User: The target is a DUF1579 domain-containing protein from Pseudomonadota, possibly a single domain of it. Where does my nanobody sit on it?

Target: MTKFEVFIGMWNTTGEVLETEASPAGILSATDTYRWLPGKHFIVHDVDARFDSQPTRSMEVMGFDASKKQYFARSFDDQGLTEAFVVALDGRRWSISGETVRFKGSFDVQKNRLTGLWELKGSKAGWQPWIKLELVRA

Starting nanobody: QWQLVESGGGLVQAGGSLRLSCTASGFTVSRYHMGWYRQTAGNEREWVAFIYRSGREYYADSVKGRFTISRDNAKNTVYLQMNSLKPEDTAVYYCAALRFSASPSQHWGQGTPVTVSS

The predicted pose of the binder on its target:
Amino acid sequence: MTKFEVFIGMWNTTGEVLETEASPAGILSATDTYRWLPGKHFIVHDVDARFDSQPTRSMEVMGFDASKKQYFARSFDDQGLTEAFVVALDGRRWSISGETVRFKGSFDVQKNRLTGLWELKGSKAGWQPWIKLELVRA
Amino acid sequence: QWQLVESGGGLVQAGGSLRLSCTASGFTVSRYHMGWYRQTAGNEREWVAFIYRSGREYYADSVKGRFTISRDNAKNTVYLQMNSLKPEDTAVYYCAALRFSASPSQHWGQGTPVTVSS
Repeated sequence: MTKFEVFIGMWNTTGEVLETEASPAGILSATDTYRWLPGKHFIVHDVDARFDSQPTRSMEVMGFDASKKQYFARSFDDQGLTEAFVVALDGRRWSISGETVRFKGSFDVQKNRLTGLWELKGSKAGWQPWIKLELVRA
Repeated sequence: QWQLVESGGGLVQAGGSLRLSCTASGFTVSRYHMGWYRQTAGNEREWVAFIYRSGREYYADSVKGRFTISRDNAKNTVYLQMNSLKPEDTAVYYCAALRFSASPSQHWGQGTPVTVSS
């Protein structure tokens, strides 16, 4: 988990929901906050987002699954829905893989900015662009 | 633990109407952006209509003026009223709940088939 220290802190997030076959266009904003749980085995990631003037809150717990030798995230939203993700950090490249959504992005050299793209799963195992994100360290 | 169940699909003649229903359990439809998608054979799913949490409605150009999305919060249900149906509207129709966020999500129903005969 130590390689995820880059995430720790508060990020100001903007997002562009792309006008595609996946959804109508729109703009979102969020505050993304990452902190260690005591013991530094898990990171808590709080999302406080706003889209169409409506707030949405969720949190994720990030950790390492020793049996699968994989990093994971478990997401819980403010309405009772959950998601399970496999996550990976390879140098500056950050990826999140879920059943119906995935993210691919990268940190800048100074690790003060993360940019990337959320995609929706298509019916032919393809992926459709959905939300472009930019996180800037607060 | 959560579920979206579509119903109301079937066979209908061109020019006819159908009303699709999507009932949620395990979450509240008014707390999500709800959408209808459709998938024709050999193609990707495409959005057809959305109703946002705010109540704002969006329609794909191909269905504007013919389809209407609505919701009934008491029944935890979203509807798609489809009028003036055309053979090109033949598809499997899916209901989805979307969270537009920095950590987004999408949750699908199983789909309900609609066939529009000429």

Advisor: It covers a set of strands and their neighboring loops. With each chain numbered sequentially, without an antibody scheme, CDR3 reaches among the target's hydrophobic F51, W118, W130 and I131, near the acidic D32, E60 and D77. CDR1 meets target Q79 and L81, CDR2 follows target F51 to T56, and the framework touches the target loops around A22 and S123. All structures and effects on binding here are a model's predictions, plausible but unmeasured. Each variant is compared with the best design so far, the parent sequence.

User: What's the binding verdict on F100V/S101V?

Advisor: Unfavorable: predicted binding is far weaker. In the parent's CDR3, F100 rests against target F51 and W130, while S101 only grazes a hydrophobic patch. The variant cannot be placed reliably. Losing the aromatic ring may matter, but the two changes are not separated.

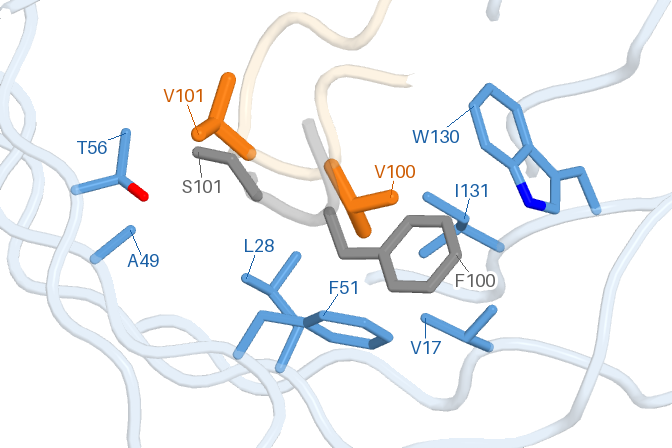
F100V/S101V near target F51, W130 and L28, with old side chains gray, new ones orange and target residues blue. Dashes in these pictures mark polar contacts in a single prediction; the text counts only contacts that most of the models share.

User: Say whether S101F hurts or helps binding.

Advisor: It hurts badly in the prediction. Serine sits just within reach of target L28, V47, A49 and I131, and phenylalanine leaves no dependable binding arrangement. Although these neighbors are hydrophobic, there is probably too little room for a ring.

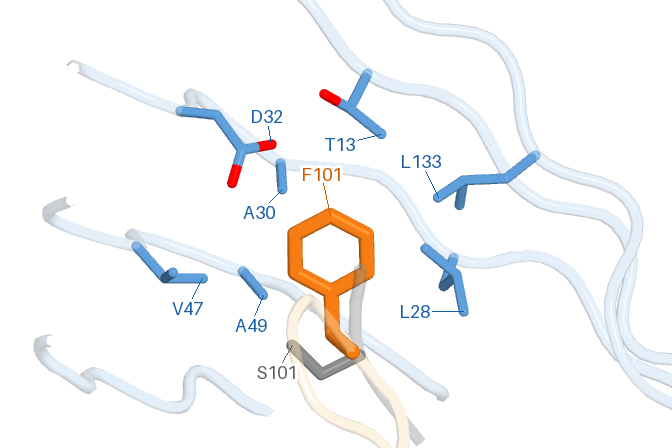
S101F among target L28, V47 and A49.

User: Is the A102S variant a better binder than the parent sequence?

Advisor: Yes, it is predicted to be better, and it becomes the parent sequence. This CDR3 residue keeps its backbone hydrogen bond to target W118, and now also hydrogen-bonds to D32 and touches L133. The likely benefit is a hydroxyl that partners the carboxylate while adding little bulk.

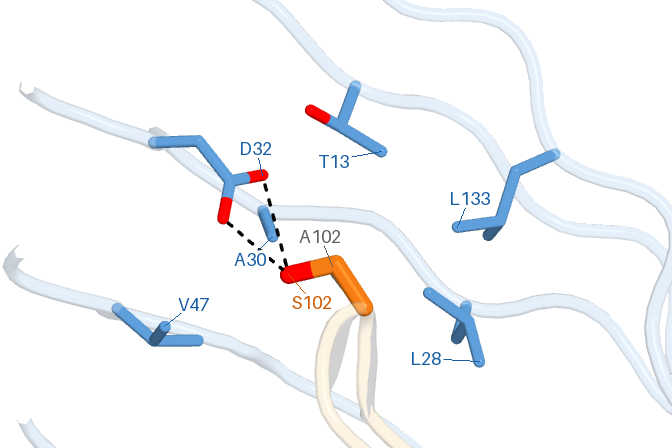
A102S beside target D32 and L133.

User: Does R56W/F100L sacrifice binding strength?

Advisor: Yes, predicted strength drops. In CDR2, R56 gives up a salt bridge with target D52, and tryptophan finds no lasting contact. Leucine at 100 still meets target F51 and W130 but no longer reaches V17 and S23. Either loss could contribute.

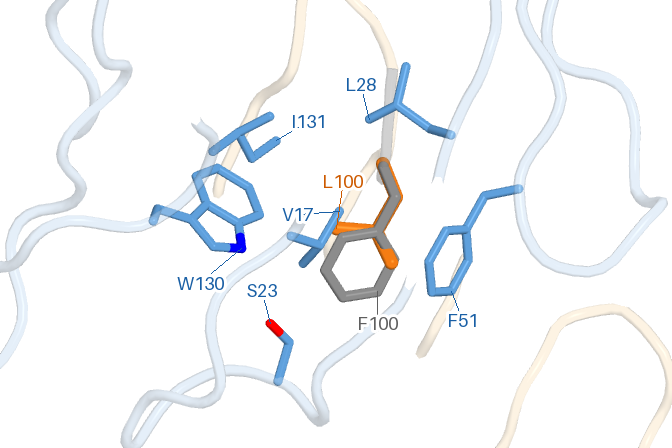
F100L with target V17, S23, F51 and W130.

User: Does R53L/P104W strengthen the binder's hold on the target?

Advisor: No, modelled binding gets far weaker. In the parent, CDR2's R53 lies against target Q54 and hydrogen-bonds to the P55 backbone, while CDR3's P104 nestles among target W118, W130 and I131. The variant has no trustworthy placement. Tryptophan may crowd that cluster or reshape the loop, though R53L could share the blame.

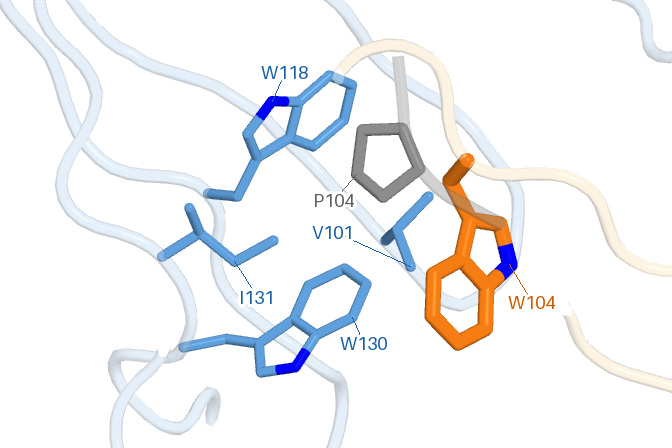
P104W among target W118, W130 and I131.

User: What's the verdict on R99K/S102T?

Advisor: Indifferent: no real change is predicted, so the parent stays. Lysine at CDR3 position 99 preserves the salt bridge with target D77. Threonine at 102 retains the hydrogen bond to target D32 and adds contact with T13. Both keep the chemistry of the residues they replace.

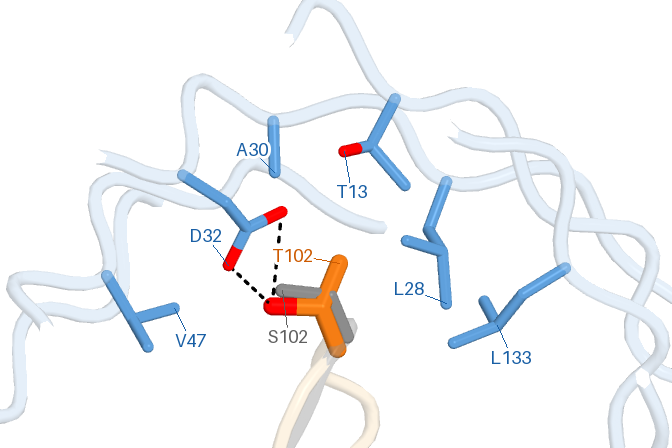
S102T near target T13, D32 and L133.

User: Does S102V hurt or help?

Advisor: It hurts predicted binding. Valine touches more of the target, including T13, A30 and V47, but cannot hydrogen-bond to D32 through its side chain. Since the similarly shaped threonine is tolerated, the hydroxyl appears to matter more than extra contact.

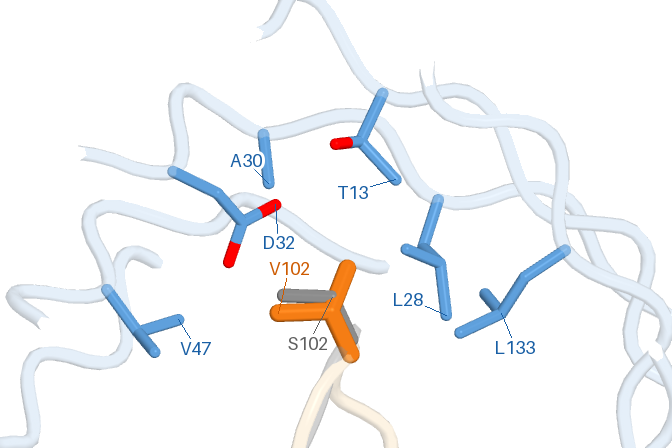
S102V beside target D32, A30 and V47.

User: Is R53I/S103T a better binder than the parent?

Advisor: No, they are predicted to be on par. Isoleucine at 53 stays against target Q54 but loses the hydrogen bond to the P55 backbone. In CDR3, S103 only brushes its neighbors in this parent, whereas threonine meets target V47 and hydrogen-bonds to S58. The effects may cancel, or both may be small.

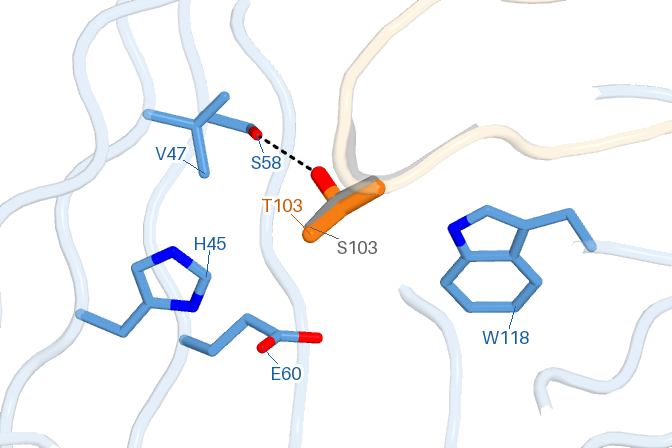
S103T near target V47, S58 and E60.

User: Does R99K alone sacrifice strength?

Advisor: No, computed strength is preserved. Lysine keeps arginine's contact with target T56, but this time forms no salt bridge with D77. That suggests the bridge contributes little.

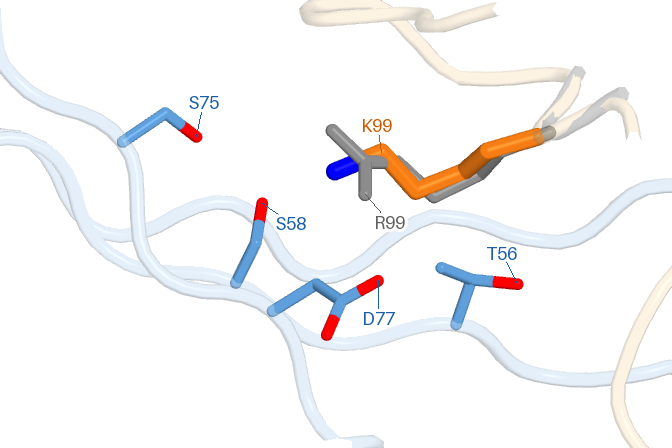
R99K beside target T56 and D77.

User: Does Y32N/F50I strengthen the hold?

Advisor: No, predicted binding stays roughly where it was. Asparagine at CDR1 position 32 still touches target Q79 but loses L81 and the hydrogen bond to D77. Isoleucine at CDR2 position 50 keeps target P24 and loses S23. Neither ring seems essential in this setting.

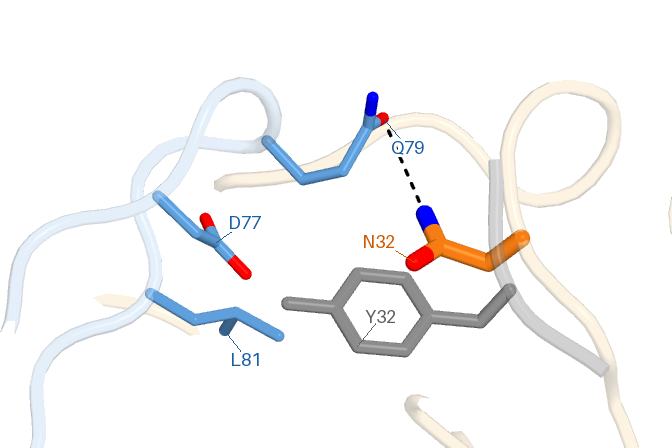
Y32N with target D77, Q79 and L81.

User: What's the binding verdict on S103T/Q106V?

Advisor: Favorable: predicted binding is far stronger, and this becomes the parent sequence, with A102S retained. Where S103 made only glancing contact, threonine hydrogen-bonds to target E60 and lies against F85. Valine at 106, also in CDR3, keeps glutamine's backbone hydrogen bond to target T100 and its contact with L120, and adds W130.

Both new side chains are small and beta-branched, which may fill gaps beside the aromatic rings and steady the loop. S103T brings no gain when paired with R53I, so Q106V or the combination may be responsible, but neither change is tested alone.

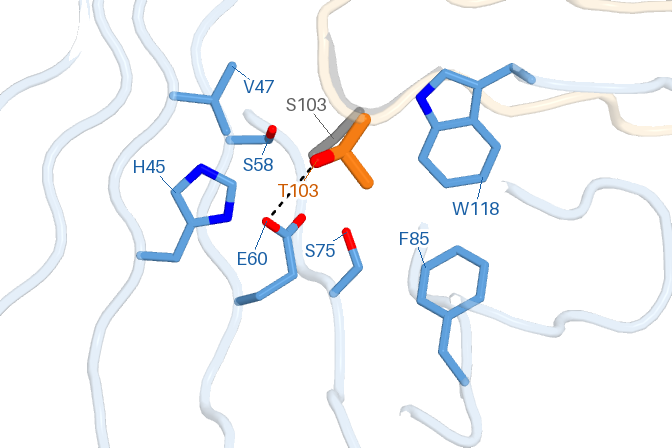
S103T beside target E60 and F85.

User: Say whether R53Y/S102Y hurts or helps.

Advisor: It is predicted to hurt. Tyrosine at 102 reaches farther, hydrogen-bonding to target Y34 and W94, but gives up the bond to D32. Tyrosine at 53 touches target S53 and Q54 but loses the P55 backbone bond. The result fits a preference for the target D32 bond, although either change could be at fault.

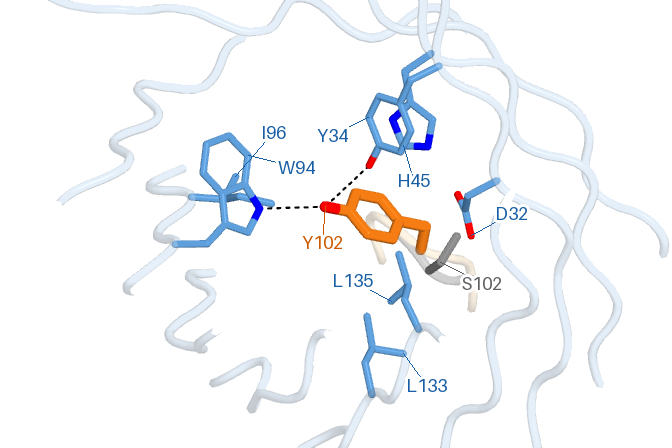
S102Y among target D32, Y34 and W94.

User: Is Y58W/F100Y a better binder than the parent sequence?

Advisor: No, the prediction puts them level. Tryptophan at CDR2 position 58 rests on target P24 as tyrosine does. Tyrosine at 100 keeps phenylalanine's contacts with target V17, S23, F51 and W130, so either ring seems to serve.

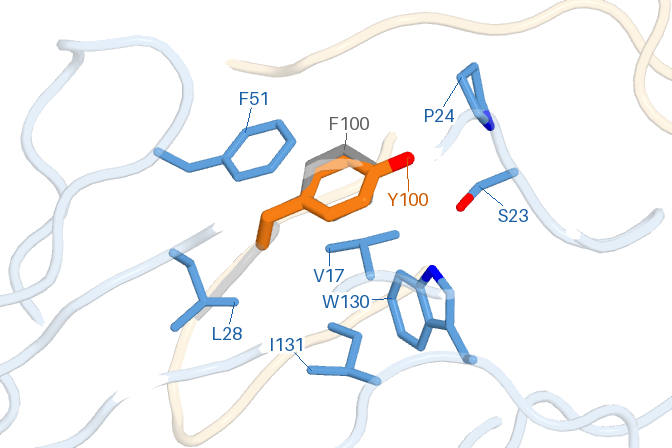
F100Y with target V17, S23, F51 and W130.

User: Does F50I/R53Y sacrifice binding strength?

Advisor: Yes, modelled strength falls. Position 50 loses contact with target S23, and position 53 loses its hydrogen bond to the target's P55 backbone. Framework W47 also loses its bond to the target's S23 backbone. F50I is tolerated alongside Y32N, which casts suspicion on tyrosine at 53. Yet R53I drops the same P55 bond in a neutral variant, so that loss is not a full explanation.

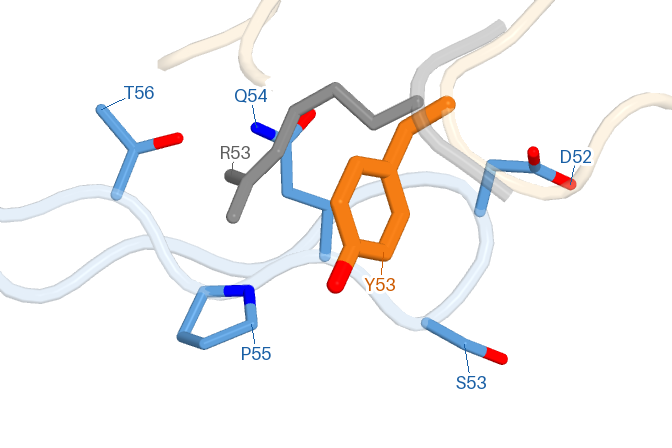
R53Y near target S53, Q54 and P55.

User: Does L98F/V106Y strengthen the hold?

Advisor: No, binding is expected to be far weaker. Both CDR3 positions still touch target W130, phenylalanine at 98 adds target A22, and tyrosine keeps valine's other contacts, so these contacts don't explain the drop. Elsewhere, framework R45, E46 and W47 lose interactions with target Q128, E21 and S23, respectively. Two larger rings might be nudging the binder out of position.

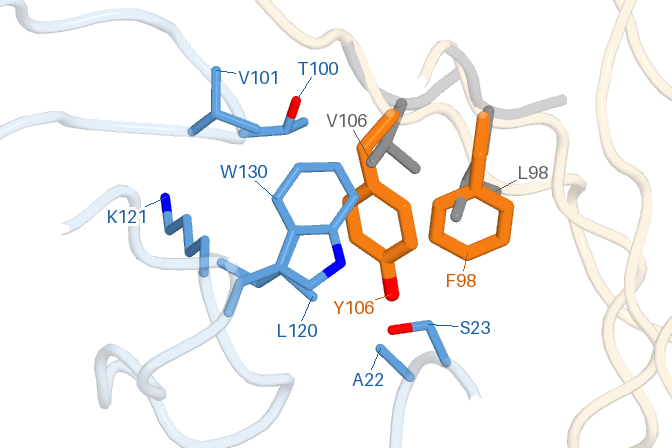
L98F/V106Y around target A22, L120 and W130.

User: What's the verdict on S54T/R99N?

Advisor: Indifferent: computed binding hardly changes. Threonine at CDR2 position 54 keeps serine's hydrogen bond to target D52. Asparagine at 99 loses the salt bridge and only skims target T56 and D77, again suggesting that the charge is dispensable. Binder T103 also loses its contacts with target E60 and F85, a reason not to overrate them.

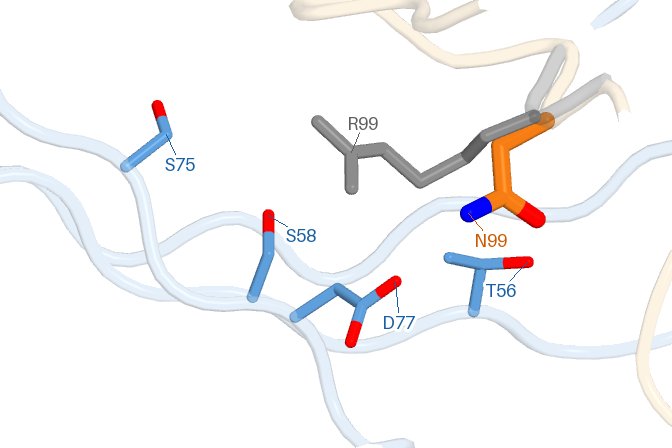
R99N near target T56 and D77.

User: Does Y58K hurt or help?

Advisor: Neither, according to the prediction. Lysine lies against target P24 just as tyrosine does, presumably through its hydrocarbon stem. This contact apparently needs no ring.

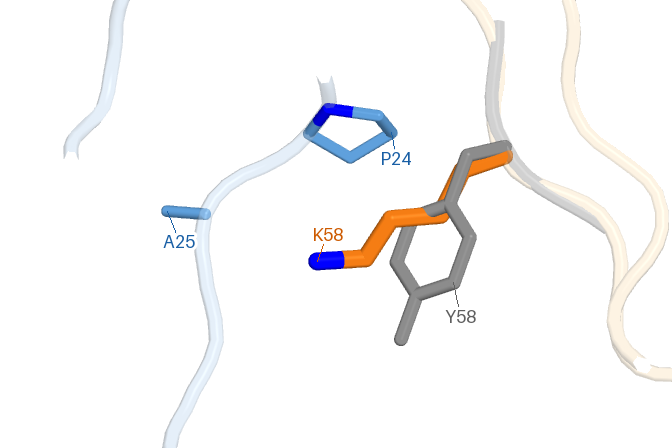
Y58K beside target P24 and A25.

User: Is F100L/S101D a better binder than the parent?

Advisor: No, it is predicted to be poorer. Leucine at 100 again loses target V17 and S23. Aspartate at 101 presses a charge against the target's hydrophobic V47, which serine only grazes, and binder T103 loses its bond to target E60. Both the missing ring and a poorly solvated charge are plausible costs.

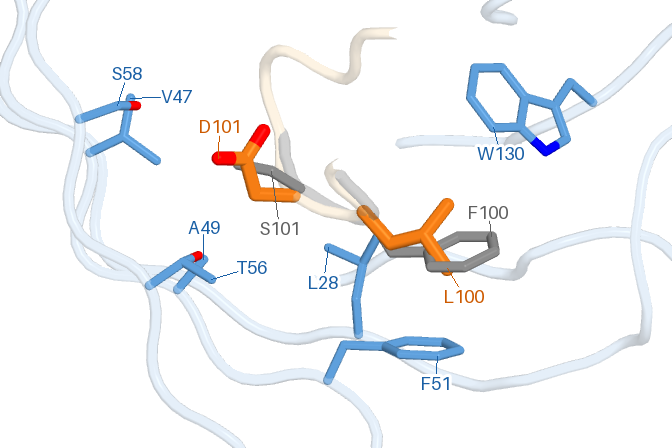
F100L/S101D among target V47, F51 and W130.

User: Which design comes out best, and what does this target want from a binder?

Advisor: The best carries A102S/S103T/Q106V, all in CDR3. It is predicted to bind far better than the start, with a confidently modelled interface.

Its sequence: QWQLVESGGGLVQAGGSLRLSCTASGFTVSRYHMGWYRQTAGNEREWVAFIYRSGREYYADSVKGRFTISRDNAKNTVYLQMNSLKPEDTAVYYCAALRFSSTPSVHWGQGTPVTVSS

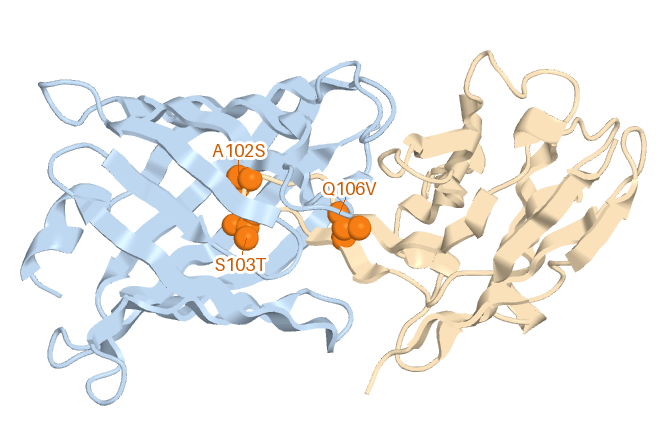
The whole final complex, with the target pale blue, the binder pale orange and the A102S/S103T/Q106V side chains as orange spheres.

The predictions favor an interface carried by a closely fitted CDR3. On the binder, that means phenylalanine or tyrosine at 100 against target F51 and W130, a small serine at 101, and serine or threonine at 102 to hydrogen-bond with target D32. They also favor threonine at 103 together with valine at 106, the latter against target L120 and W130, while keeping the binder's L98 and P104 beside that same tryptophan.

Binder positions 32, 54, 58 and 99 accept the substitutions tried, without predicted gain, while 50 and 53 give mixed results. The predictions argue against a ring at 101 and against trading the hydroxyl at 102 for hydrophobic contact. With less certainty, because those changes come in pairs, they also disfavor aliphatic residues at 100, a negative charge at 101, tyrosine at 53, and large aromatics at 98, 102, 104 or 106.